# Fitting a helical minibinder to a bacterial 7-cyano-7-deazaguanine reductase

This site on bacterial NADPH-dependent 7-cyano-7-deazaguanine reductase posed a mixed chemical problem. Exposed hydrophobic side chains lay among charged residues and a glycine-rich loop, so a binder had to cover nonpolar surface without stranding polar groups away from water.

Target sequence: MSNKSAYEDLQKHVRSLKTPEIEVWKNQYPDKPYSVSIEIPEFTCICPKTGLPDFAFIKIEYAPDKCCIELKSFKMYTIFYRNIGIFNEHVINKILEDFVAACKPRWAKISGEFNPRGGIKTVVCREYKRK

Starting binder, 82 residues: QKKEEQLELFAEMKAYLDSKSFRSTYQRLKKAASKKDRKLFRKYFRKAKRQIKKGPNASIKELAKTFRALNRVWVRMELQAQ

This is the structural model for those sequences.
Amino acid sequence: MSNKSAYEDLQKHVRSLKTPEIEVWKNQYPDKPYSVSIEIPEFTCICPKTGLPDFAFIKIEYAPDKCCIELKSFKMYTIFYRNIGIFNEHVINKILEDFVAACKPRWAKISGEFNPRGGIKTVVCREYKRK
Amino acid sequence: QKKEEQLELFAEMKAYLDSKSFRSTYQRLKKAASKKDRKLFRKYFRKAKRQIKKGPNASIKELAKTFRALNRVWVRMELQAQ
């Protein structure tokens, strides 16, 4: 039995990981197309393989519909990951899915620019567009 | 071979600890943080730097423990700043 199996099992459940609530407030300009850019310049999660932290600059852009993201709750949501073992690709996808579920934007984009690990730099990007 | 990989990883960790982003975040958190947590933060920050300086003689597992402790203090300081 190896610790490798335990890390892989954690990743199988990443989409159902229980996370802090992302709060929202009512957008008073739902009839106006505009976008909001949110930057998390010091994002951290845990590398499942080594137990050492991974560091990233995260940027989210979105077009609000009925709701806007309450920033203090979103900051605490991102800080939750400081103690979470999660692959870079998975955490970026999880954040976008939770963000979209919370505020149901017209569209949203995320990029996570991770600091080099082992001489390799990873940038993970994903977009959401409402049908 | 393994020594070179560990040294590269440690240089990456050191670059993070010395970064402007890390430093500016700490300055923000320091304003609201308890005296106890500021002291613990400095303790673990210094410990991590000492472990990194040991280079190939350092333990990745021990460094990971130090970062987890630093992260626990960081989270408490973020809550205090809310």

All structures and binding outcomes here are predictions, with no experimental measurements behind them. Each step edited the best binder so far, called the template.

## 1. Val75Asp

Val75Asp was predicted to bind worse. In binder helix 4, valine had rested against target Ile79 and Arg82, whereas aspartate hydrogen-bonded to target Asn83. The new bond probably did not repay the lost packing and the cost of desolvating a carboxylate.

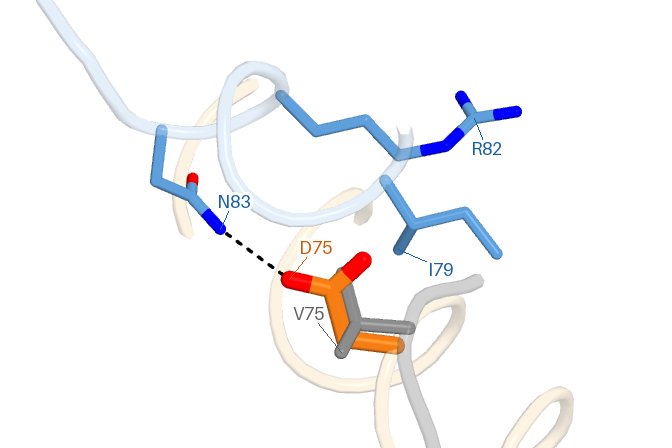
Val75Asp, with the old side chain in gray, the new one in orange, and target Ile79, Arg82 and Asn83 in blue. Dashes in these pictures mark polar contacts in a single prediction; the text counts only contacts that most of the models share.

## 2. Tyr16Leu/Ile60Leu

The calculation disfavored Tyr16Leu/Ile60Leu. In helix 1, Leu16 still met target Phe55 but lost tyrosine's packing and hydrogen bond with target Glu42. In helix 4, Leu60 only grazed target Leu52, which isoleucine had covered. Either loss could have been responsible.

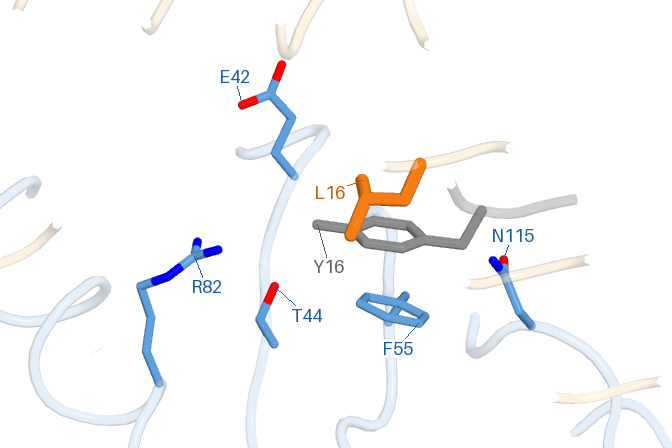
Tyr16Leu beside target Glu42, Phe55 and Arg82.

## 3. Glu12Leu/Leu63Met

Glu12Leu/Leu63Met left predicted affinity about the same and was not kept. In helix 1, Glu12 had formed a salt bridge with target Arg117 and hydrogen bonds to the backbone of target Gly118 and Gly119; leucine simply leaned on target Asn115. Met63, in helix 4, preserved contact with target Leu52. Glutamate's polar network may have been worth less than it looked.

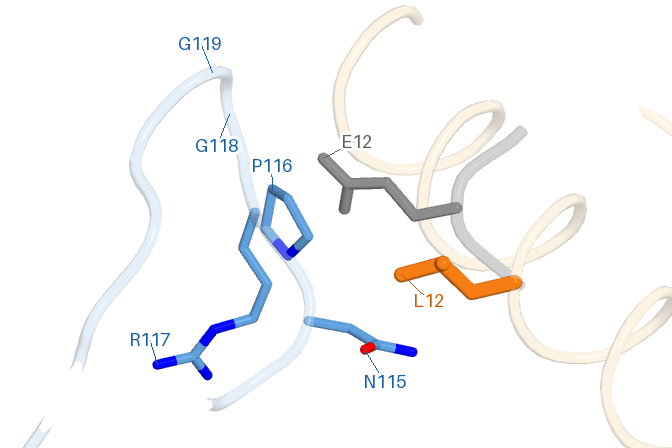
Glu12Leu against the target loop from Asn115 to Gly119.

## 4. Glu12Gln/Ser21Arg

Glu12Gln/Ser21Arg gave a predicted gain and became the template. Gln12 replaced glutamate's loop contacts with a hydrogen bond to the backbone of target Pro116. In helix 2, Arg21 lay against target Glu42, which serine had scarcely reached. An amide can donate to a backbone carbonyl, and arginine complements an acid, so either edit could have contributed.

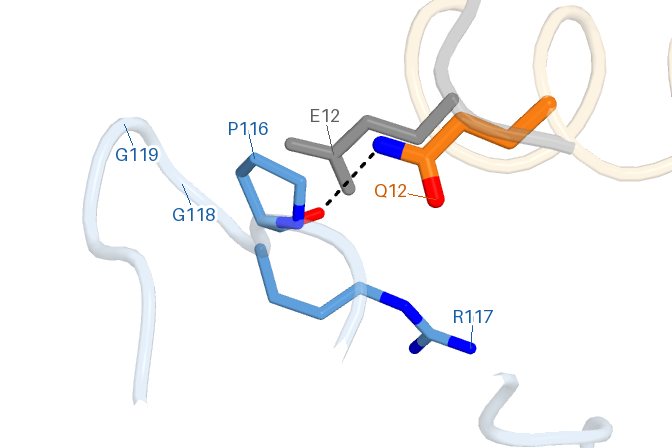
Glu12Gln with target Pro116, Arg117, Gly118 and Gly119.

## 5. Leu9Gln

With Leu9Gln, predicted affinity increased, and the edit was carried forward. Both side chains sat against target Leu52 and Arg117, so their own contacts did not explain the gain. Nearby in helix 1, binder Glu8 gained contacts with target Arg117 and the Gly119 backbone, and binder Gln12 reached target Phe55. The helix may have settled better against the loop.

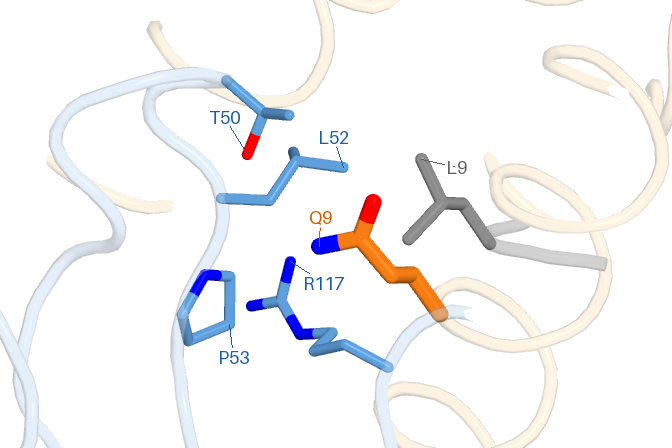
Leu9Gln near target Leu52 and Arg117.

## 6. Arg21Phe/Gln82Ile

Arg21Phe/Gln82Ile was expected to hurt. In this template, Arg21 touched target Pro41 and formed a salt bridge with target Glu42; phenylalanine kept only packing against that acid. At the binder's C-terminus, Ile82 added target Lys72 to an existing contact with target Met76. Losing the charge pair was a plausible cause, though it was not tested alone.

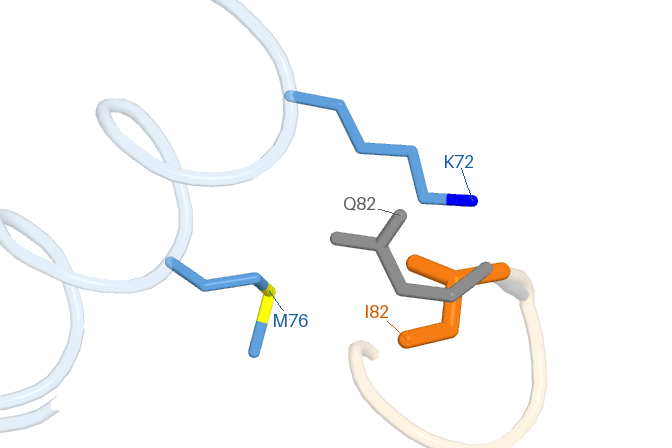
Gln82Ile beside target Lys72 and Met76.

## 7. Phe67Trp/Leu79Arg

Phe67Trp/Leu79Arg was favored by the calculation, and both helix 4 edits entered the template. Phenylalanine had covered target Pro53, while the larger indole also reached target Phe55. Arg79 largely gave up leucine's contact with target Met76, and binder Arg68 gained packing against target Asn83. Broader hydrophobic coverage was an appealing explanation, but the edits were not separated.

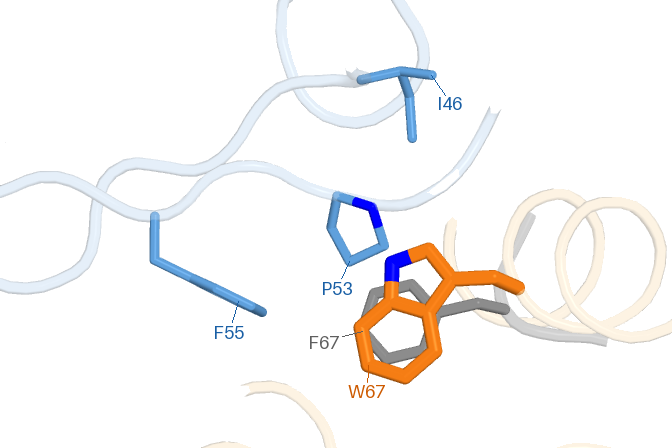
Phe67Trp with target Ile46, Pro53 and Phe55.

## 8. Trp67Leu/Arg68Gln

Trp67Leu/Arg68Gln produced a large predicted loss. Leu67 retained target Pro53 but no longer reached Phe55. Arg68 had hydrogen-bonded to target Tyr7 and, through its own backbone, to target Asn83; glutamine bonded to the backbone of target Gly51 instead. Binder Glu8 and Gln9 also lost loop contacts, suggesting that the disturbance spread to helix 1.

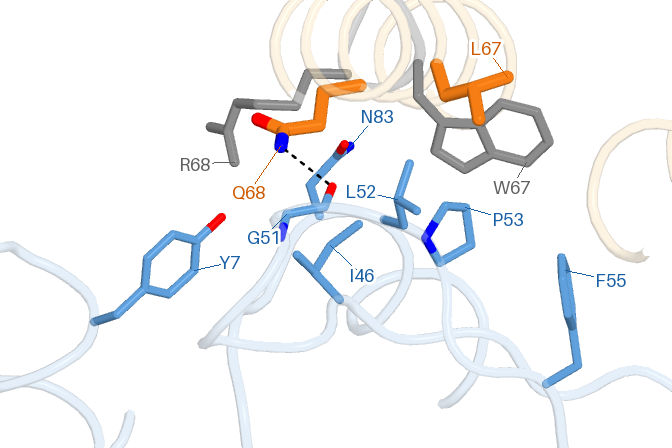
Trp67Leu/Arg68Gln among target Tyr7, Gly51, Pro53, Phe55 and Asn83.

## 9. Met13Phe/Gln82Tyr

For Met13Phe/Gln82Tyr, predicted affinity decreased. Met13 in helix 1 had spanned target Leu52, Pro53 and Phe55. Afterward, neither Phe13 nor binder Trp67 touched target Phe55, perhaps because a rigid ring fitted less well than flexible methionine. Tyr82 added contact with target Lys72, and binder Gln9 found hydrogen bonds to target Thr50 and Asp54, but these did not compensate.

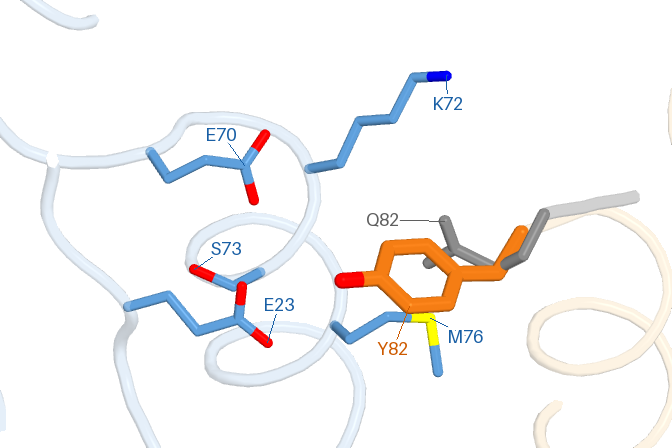
Gln82Tyr near target Lys72 and Met76.

## 10. Arg72Ala

Arg72Ala was neutral in the calculation, so the template stood. Both side chains at this helix 4 position only brushed target Asn83, leaving little interaction to lose.

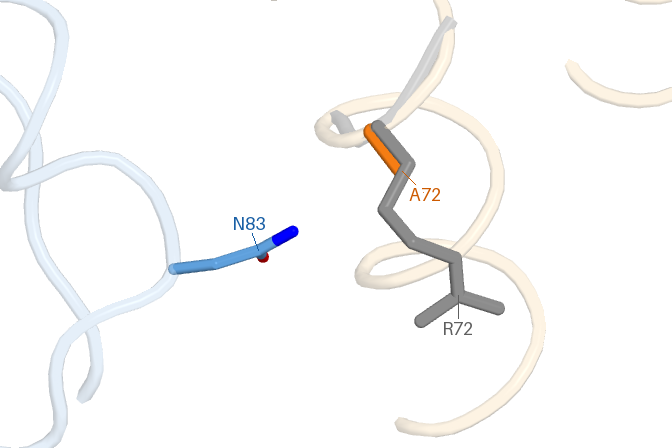
Arg72Ala next to target Asn83.

## 11. Leu63Val/Glu78Val

Leu63Val/Glu78Val made no appreciable difference to predicted binding and was set aside. Val63 still met target Leu52. Farther along helix 4, Val78 lost the salt bridge to target Lys75 but stayed against target Met76 and Ile79, while binder Arg79 gained contact with that methionine. Nonpolar packing may have offset the missing charge pair.

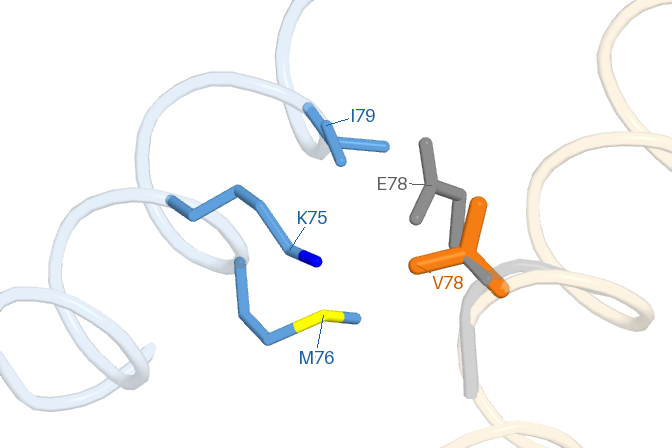
Glu78Val with target Lys75, Met76 and Ile79.

## 12. Gln9Trp/Arg21His

Gln9Trp/Arg21His was predicted to bind about as well as the template, which was retained. Trp9 kept target Leu52 and Arg117, added Cys47 and Thr50, and hydrogen-bonded to the target's Pro53 backbone. His21 lost contact with target Pro41 and the salt bridge to target Glu42. The effects may have cancelled, or both may have been small.

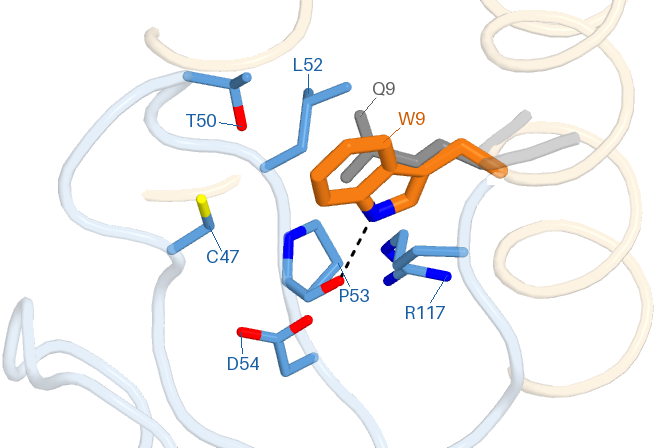
Gln9Trp among target Cys47, Thr50, Leu52, Pro53 and Arg117.

## 13. Asn71Pro

Asn71Pro was predicted to bind far worse. Asparagine had hydrogen-bonded to target Asn83 and the backbone of target Arg82; proline touched both but bonded to neither. Lacking a backbone NH, proline may also have distorted helix 4. Contacts lost by binder Glu8, Gln9 and Tyr16 were consistent with a wider shift.

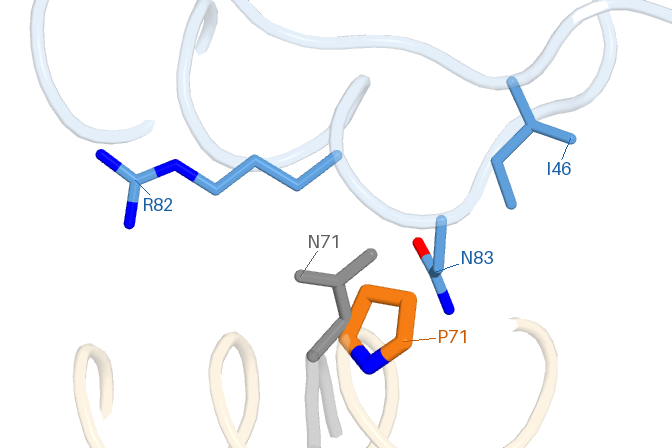
Asn71Pro beside target Arg82 and Asn83.

## 14. Glu78Ile

Glu78Ile brought neither a predicted gain nor a loss and was not adopted. Like valine earlier, isoleucine preserved packing with target Met76 and Ile79 without pairing with target Lys75. This single edit showed more directly that the salt bridge was replaceable in the model.

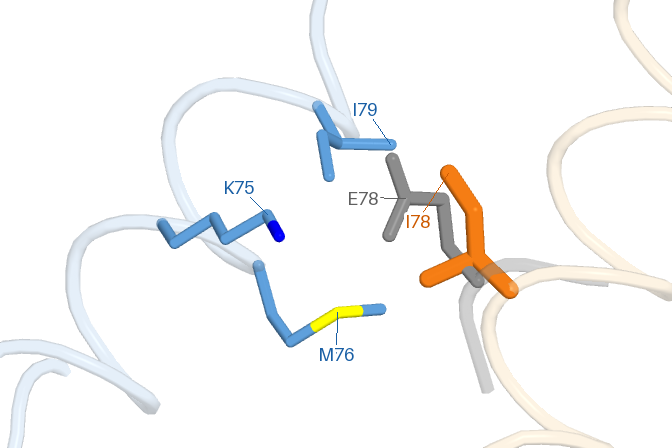
Glu78Ile facing target Lys75, Met76 and Ile79.

## 15. Lys39Arg/Arg72Ala

With Lys39Arg/Arg72Ala, predicted affinity held roughly steady, and neither edit was kept. Position 39 in helix 3 had no lasting target contact with either side chain, and Ala72 again only skimmed target Asn83.

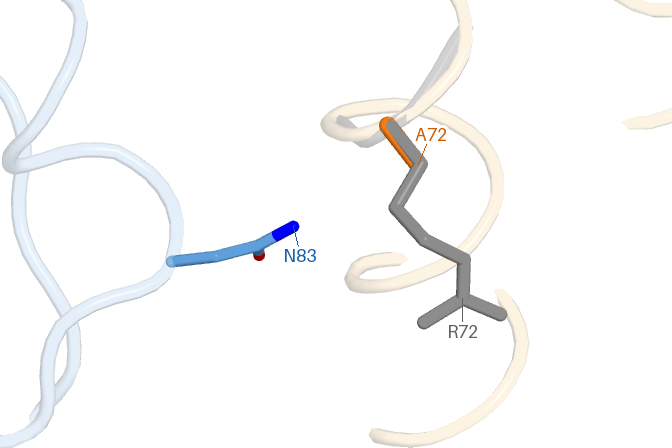
Arg72Ala shown with target Asn83.

## 16. Arg28Leu/Gln82Thr

Arg28Leu/Gln82Thr left computed binding essentially unchanged, and the template stayed. Leu28 in helix 2 removed a positive charge near target Lys75 but made no stable contact, while Thr82 remained against target Met76. The apparent repulsion was probably weak, perhaps screened by water.

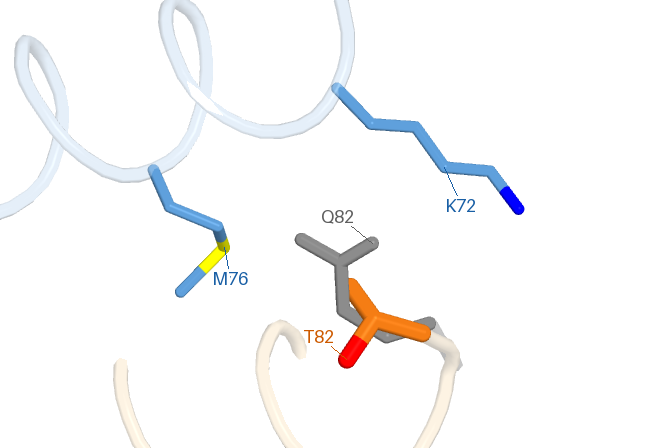
Gln82Thr near target Lys72 and Met76.

## What the target wanted from a binder

The best design came from step 7 and carried Leu9Gln/Glu12Gln/Ser21Arg/Phe67Trp/Leu79Arg. It was predicted to bind far better than the start, with a confidently modelled interface.

Final sequence: QKKEEQLEQFAQMKAYLDSKRFRSTYQRLKKAASKKDRKLFRKYFRKAKRQIKKGPNASIKELAKTWRALNRVWVRMERQAQ

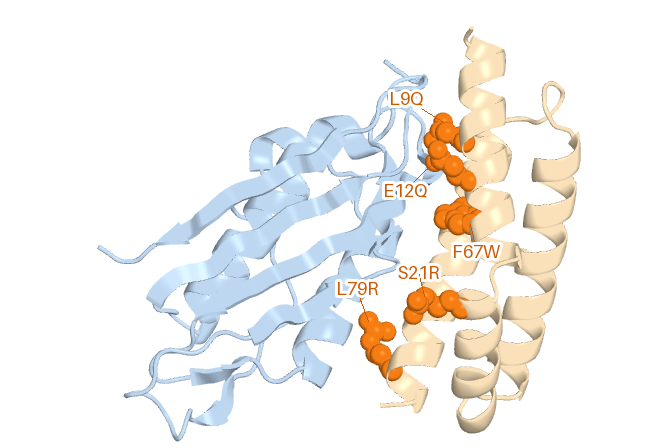
The final complex, with the target in pale blue, the binder in pale orange, and side chains that differ from the start as orange spheres.

The predictions favored nonpolar coverage of target Leu52, Pro53 and Phe55, supplied by the binder's flexible Met13, aromatic Tyr16 and Trp67, and branched Ile60. Around that patch they favored polar partners: binder Gln9 and Gln12 beside the glycine-rich loop, Arg21 opposite target Glu42, and Arg68 and Asn71 hydrogen-bonding around target Asn83. Much of this evidence came from paired edits, so individual shares remained uncertain.

Binder positions 28, 39, 63, 72 and 78 tolerated the replacements tried without a predicted gain. The calculations argued against aspartate at binder position 75, proline at 71, and shortening 67 and 68 together. Extra contacts were a poor guide on their own: designs with bulkier or more hydrophobic residues at binder positions 9 or 82 reached new target residues, yet none of those combinations improved predicted affinity.